# A helical minibinder on the strand surface of a UPAR/Ly6 domain

The binder covered a broad, largely nonpolar surface of a UPAR/Ly6 domain-containing protein from Boreoeutheria. Strands supplied most of its aromatic and aliphatic side chains, while the bordering loops added polar and charged ones. The binder, 67 residues long, laid two helices and their connecting loop across this surface. All structures and outcomes described here came from computation, and none was measured in an experiment.

Target sequence: MRGQEQILEKIASKCYFSASTGDELSVDDRHLPEIIQCRTCHIQFPREKCSRGRGLCIAVKEEACTTGKIFKNDGTLWLTFRGCLKNCANVNNIKWSVYLVNFRCCRSHDLCNEDI

Starting binder sequence: LSPRALYIRSVYRELRREFRLSGGKLPAWIRRVIRKRIRTLREMLREEGVEEEEEEEEEEEEEEEEN

Helix 1 ran from the target's Phe45 past Trp78 to Trp96 and Tyr99. Helix 2 returned over the target's Val91, Phe103, Phe81 and Ile43, ending beside Arg52. Each design was made from, and compared with, the working design, meaning the highest-ranked sequence up to that point.

## The aromatic surface and its edges

Design 1 carried V33R in helix 2, where the binder's Val33 rested against the target's Phe81 and Phe103. The mutation was predicted to be neutral and was not kept. Arg33 retained both aromatic partners and also reached the target's Leu85. The hydrocarbon stem of arginine can probably stand in for valine here, leaving the charged tip free to point elsewhere.

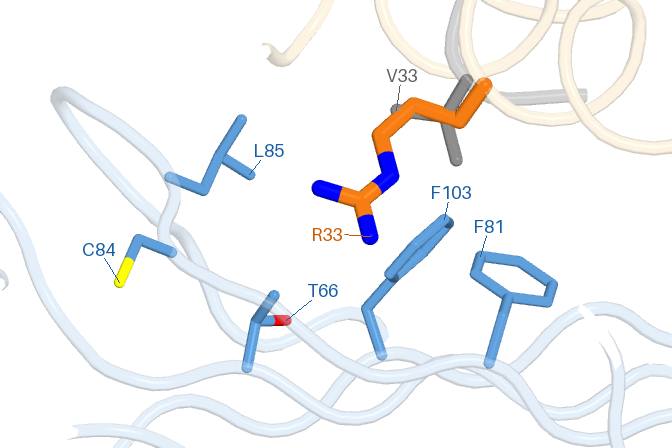
V33R beside the target's Phe81, Leu85 and Phe103, with the old side chain in gray, the new one in orange and target residues in blue. Only one of the repeated predictions is pictured each time, with dashes for its possible hydrogen bonds; only those that persist from model to model count as bonds in the text.

Design 2 combined E18W/V33F. The binder's Glu18 had hydrogen-bonded to the target's Ser97 and lain against Tyr99, and Val33 had met Phe81 and Phe103. This pair ranked lower and was dropped. Trp18 contacted the target's Ile70, Trp96 and Tyr99 but gave up the Ser97 bond, while Phe33 added Leu85 to the valine's partners. Two rigid rings may have been hard to accommodate, although the cost could not be assigned to either one.

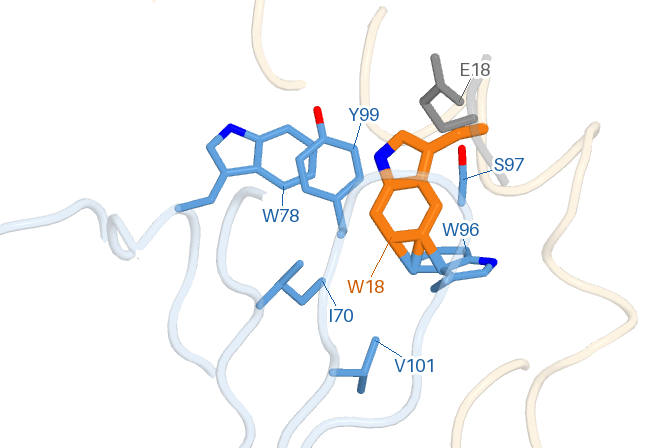
E18W among the target's Ile70, Trp96, Ser97 and Tyr99.

Design 3 introduced R4A/L26T. The binder's Arg4 had leaned on the target's Phe45, formed a salt bridge with Glu48 and hydrogen-bonded to Ser51. Leu26, in the binder's loop, had covered the target's Ile94 and Trp96. Computed binding went down sharply, and the pair was discarded. Ala4 made no lasting contact, and Thr26 kept only Trp96. Shortening both side chains probably loosened the two ends of the interface at once, in unknown proportions.

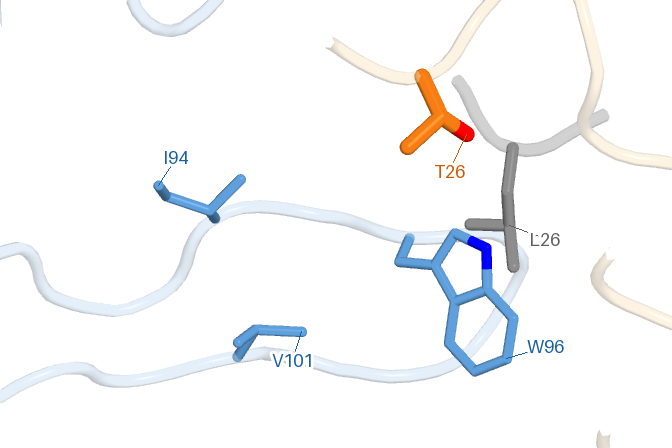
L26T near the target's Ile94, Trp96 and Val101.

## The helices toward the Phe45 and Arg52 end

Design 4 made R9L in helix 1, where the binder's Arg9 had no persistent partner on the target. The ranking was essentially unchanged, and arginine stayed. Leu9 did not engage the target either, which suggested that a nonpolar side chain offers little at a position with nothing to bury it against.

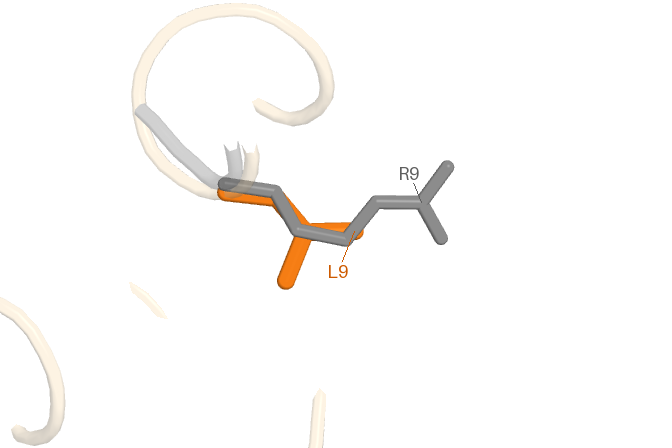
R9L, with no target residue near enough to be drawn.

Design 5 made E47T, replacing a binder glutamate that formed a salt bridge with the target's Arg52. The predicted effect was negligible, and the mutation was set aside. Thr47 hydrogen-bonded to the same arginine. An uncharged polar partner apparently sufficed, perhaps because the binder's Glu43 still supplied a counter-charge.

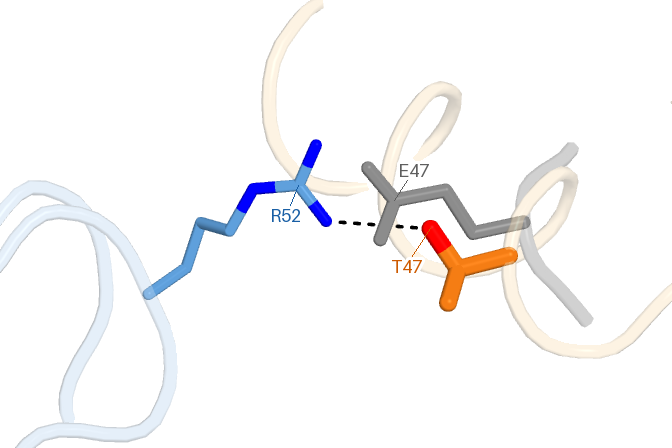
E47T next to the target's Arg52.

Design 6 tested T40V, at a binder threonine lying against the target's Ile43 and Arg52. It ranked level with the working design and was not adopted. Val40 preserved those contacts and added the target's His42. Valine and threonine have nearly the same branched shape, so the fit here probably owed little to the hydroxyl group.

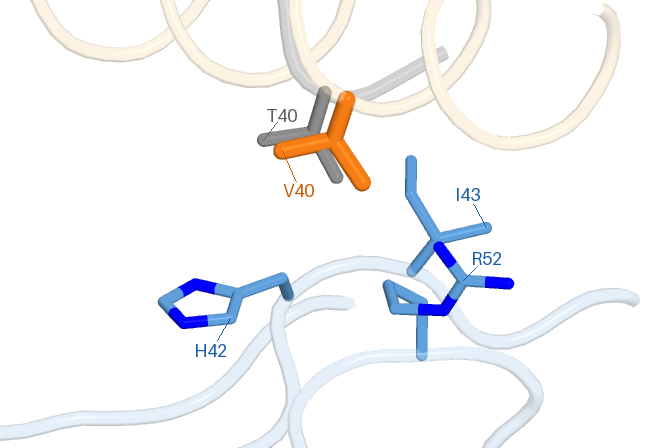
T40V beside the target's His42, Ile43 and Arg52.

## The surface around Val91 and Phe103

Design 7 paired E18S/I30E. The binder's Glu18 had engaged the target's Ser97 and Tyr99, and Ile30 had sat on a nonpolar patch formed by Val91, Val101 and Phe103. The predicted effect was strongly negative, and neither mutation was retained. The binder could not be placed reliably on the target, so no new contacts could be read. Putting a carboxylate against that patch would be costly, because it would lose water without gaining a polar partner. This was a plausible cause, but the serine may also have contributed.

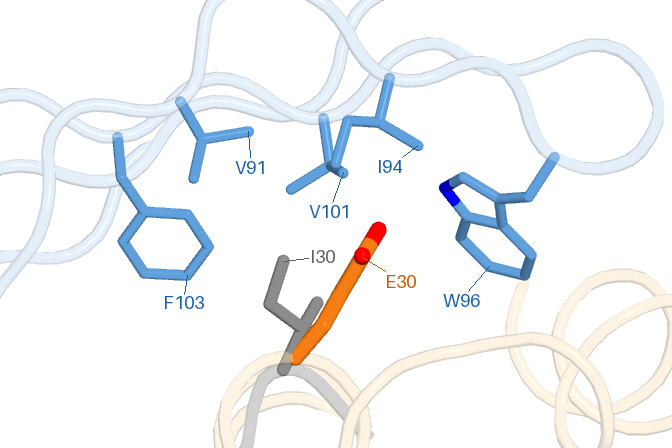
I30E, overlaid on the earlier design's pose, with the target's Val91, Val101 and Phe103.

Design 8 carried I30V alone, again at the binder isoleucine facing the target's Val91, Val101 and Phe103. Computed binding held steady, and Ile30 remained. Val30 left those partners and merely grazed the target's Ile94, while the binder's Glu14 gained a salt bridge with the target's Lys72. Close contact with the patch therefore seemed dispensable. If position 30 had driven the previous result, the added charge was a likelier cause than the lost packing.

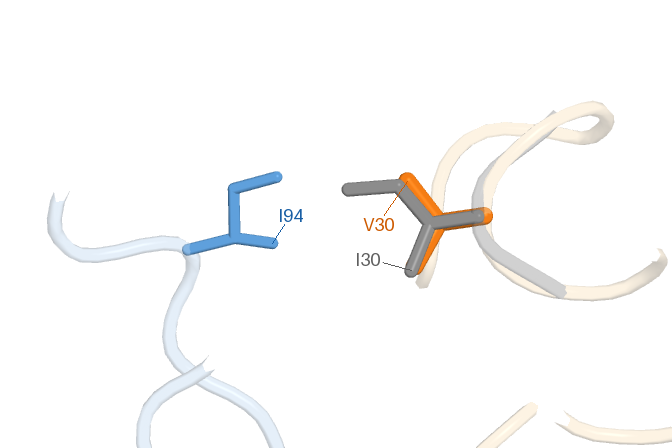
I30V near the target's Ile94, with the old binder overlaid on the new pose.

Design 9 combined V11T/W29Q. The binder's Val11 had touched the target's Phe45, Trp78 and Leu79, and Trp29 had spread over Leu85, Val91 and Phe103. The pair was predicted to improve binding, and this sequence became the working design. Thr11 kept all of the valine's partners. Gln29 stayed against Leu85 and hydrogen-bonded to the backbone of the target's Lys86, while the binder's Ser22 formed hydrogen bonds with Trp96. An amide may suit the exposed backbone of this target loop better than a bulky indole does, but neither mutation was tested alone.

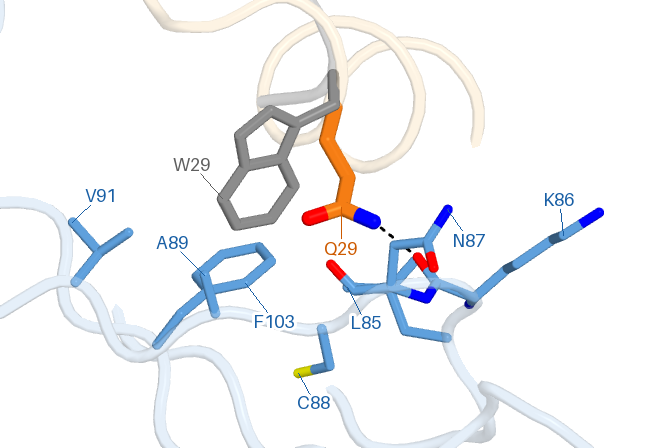
W29Q among the target's Leu85, Lys86, Val91 and Phe103.

## The central strands and the Trp96 edge

Design 10 made R37M in the middle of helix 2. The binder's Arg37 had hydrogen-bonded to the backbone of the target's His42 and lain against His42, Ile43 and Phe81. Computed binding went up, and the mutation joined V11T/W29Q in the working design. Met37 settled against the target's Ile43, Leu79 and Phe81. The binder's Lys36 picked up His42, and Gln29 shifted its backbone bond from Lys86 to Ala89. Methionine probably matched this nonpolar site by keeping a long, flexible chain without a charge to bury.

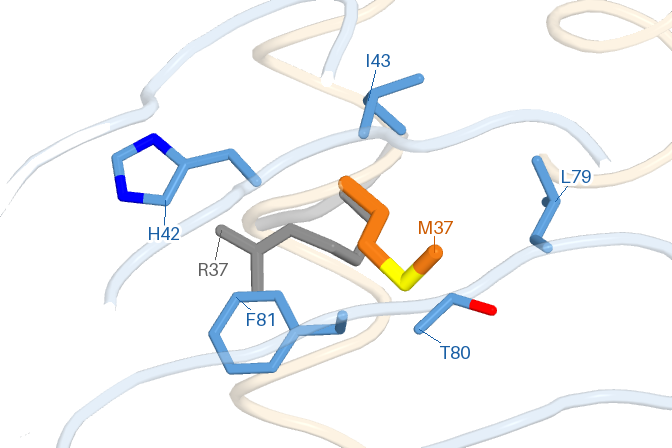
R37M with the target's His42, Ile43, Leu79 and Phe81.

Design 11 tested L15I, where the binder's Leu15 spanned the target's Trp78 and Trp96. The change was predicted to be neutral and was not carried forward. Ile15 contacted only Trp78, and the binder's Met37 gained the target's Ile70. The differently branched isomer apparently covered enough nonpolar surface to serve.

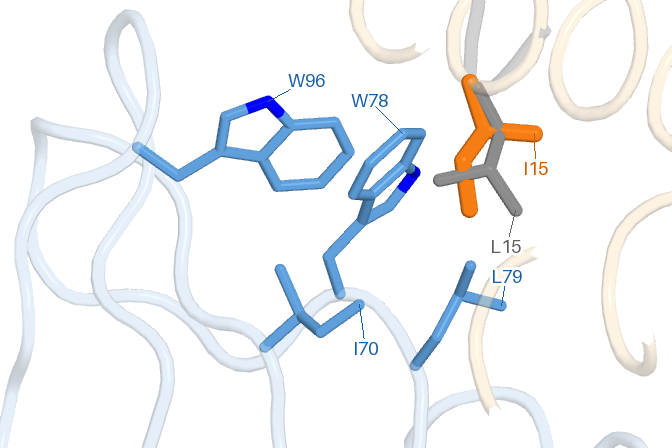
L15I near the target's Trp78, Leu79 and Trp96.

Design 12 made E18L. In the working design, the binder's Glu18 lay along the target's Trp96 and Tyr99 and hydrogen-bonded to Ser97. The variant ranked about the same, so glutamate stayed. Leu18 lost the hydrogen bond but touched Trp78 as well as Trp96 and Tyr99. Extra nonpolar contact may have offset the polar loss, which also suggested that losing the Ser97 bond did not by itself explain designs 2 and 7.

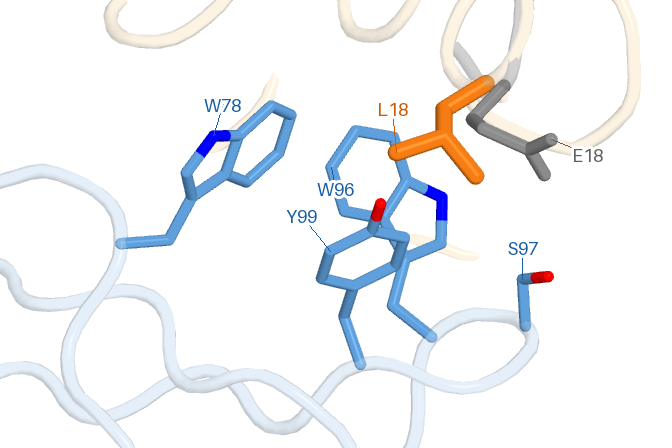
E18L among the target's Trp78, Trp96, Ser97 and Tyr99.

Design 13 joined Y7Q/F19L. The binder's Tyr7 had rested on the target's Phe45, and Phe19 on Trp96. Predicted binding showed no clear shift, and the pair was left out. Gln7 still met Phe45, whereas Leu19 only brushed Trp96, and the binder's Leu15 gained the target's Leu79. Neither binder ring appeared essential, possibly because neighboring side chains also covered those target aromatics.

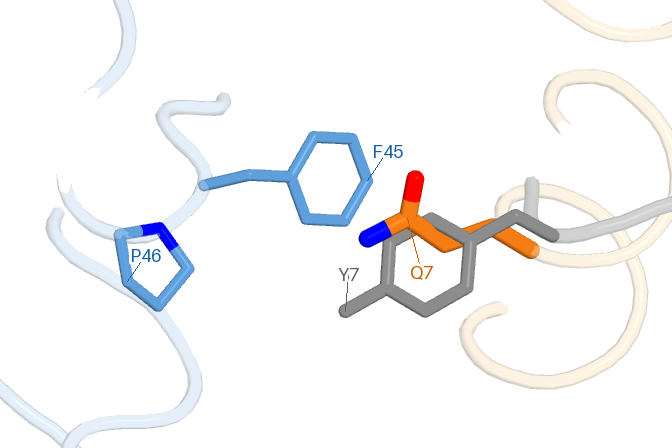
Y7Q beside the target's Phe45 and Pro46.

## The Phe81 site and its flanks

Design 14 carried M37Y, at the binder methionine seated against the target's Ile43, Leu79 and Phe81. It ranked far lower, and Met37 was retained. Tyr37 kept those partners, added His42 and Thr80, and hydrogen-bonded to the backbone of Thr80 and Phe81. Elsewhere, the binder's Thr11 lost the target's Phe45 and Thr40 lost His42, although Leu41 regained Phe45. The contacts alone did not explain so large a drop. A rigid ring may have been too bulky for a site that had accommodated flexible arginine and methionine.

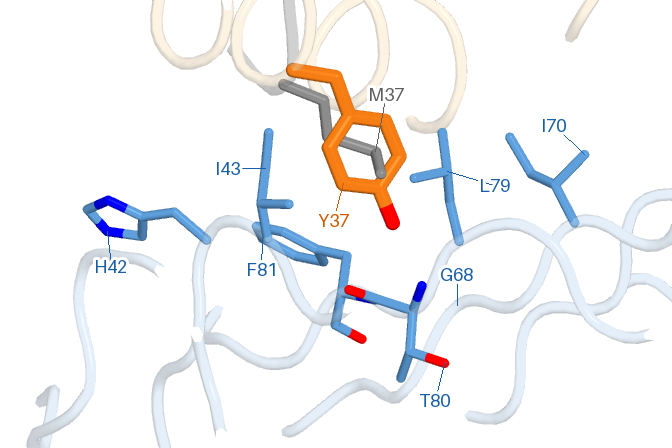
M37Y with the target's His42, Ile43, Leu79, Thr80 and Phe81.

Design 15 combined F19L/S22H. Both binder residues had engaged the target's Trp96, Phe19 through its ring and Ser22 through a hydrogen bond. The predicted effect was neither positive nor negative, and the working design stood. Leu19 again made only glancing contact. His22 lay against Trp96 and Ser97 and bonded to Trp96 through the backbone, while the binder's Pro27 lost Ile94 and Ile34 lost Trp96. The gains and losses around this edge may have roughly canceled.

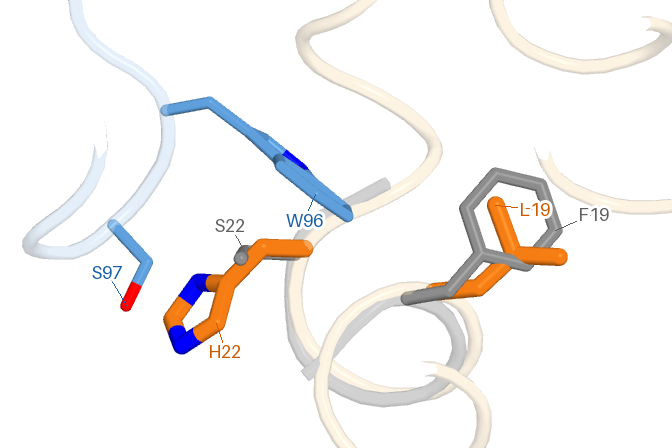
S22H/F19L beside the target's Trp96 and Ser97.

Design 16 paired Y7E/V33R. The binder's Tyr7 had contacted the target's Phe45, and Val33 now covered Phe81, Leu85 and Phe103. The combination was predicted to be deleterious and was not kept. Glu7 still touched Phe45 but brought its negative charge close to the target's Glu48. Arg33 kept Phe81, left Leu85 and Phe103, and hydrogen-bonded to the backbone of Arg82 and Cys84. The binder's Glu43 also lost its salt bridge with Arg52. Because Gln7 and Arg33 had each been tolerated earlier, repulsion from Glu48 was a reasonable suspect. However, Arg33 sat differently in this background and could have shared the cost.

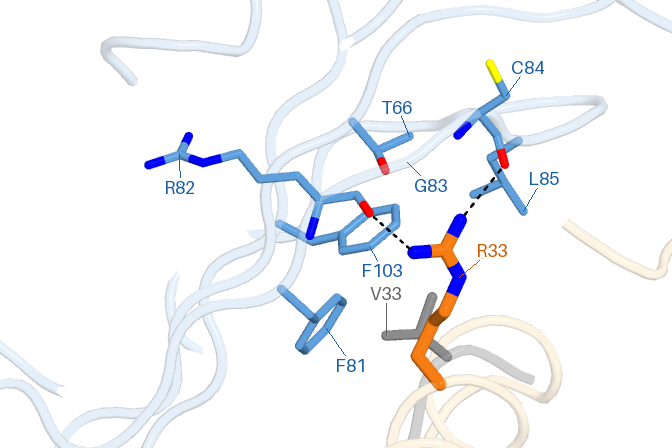
V33R with the target's Phe81, Arg82, Cys84, Leu85 and Phe103.

## The whole interface

The best design overall was design 10, carrying V11T/W29Q/R37M. It ranked higher than the starting binder, and its interface was predicted with confidence.

Final binder sequence: LSPRALYIRSTYRELRREFRLSGGKLPAQIRRVIRKMIRTLREMLREEGVEEEEEEEEEEEEEEEEN

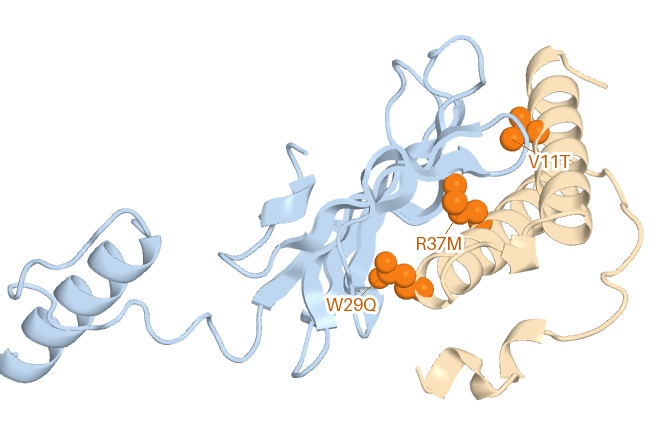
The final complex, with the target in pale blue, the binder in pale orange and the side chains that differ from the start as orange spheres.

The predictions favored a mostly nonpolar center with polar contacts around its rim. The clearest preference was at binder position 37, where flexible, uncharged methionine against the target's Ile43, Leu79 and Phe81 ranked above arginine, and far above tyrosine. Binder positions 11 and 15 covered the target's Trp78, and positions 30 and 33 covered Phe103, with small or medium side chains that were mainly aliphatic. Thr11 and Gln29 were favored as a pair, the glutamine reaching the backbone of a target loop.

At the ends of the interface, the predictions supported keeping the binder's Arg4 beside the target's Glu48 and Ser51, and Leu26 against Trp96, since shortening both was very costly. Binder positions 9, 19, 22, 40 and 47 tolerated the substitutions tried, as did position 18 with leucine and position 7 with glutamine. Beyond tyrosine at 37, the features to avoid were suggested only by paired mutations: large rings at both 18 and 33, and acidic side chains at 30, over the nonpolar patch, or at 7, near the target's Glu48. Throughout, additional contacts were no guarantee of better predicted binding.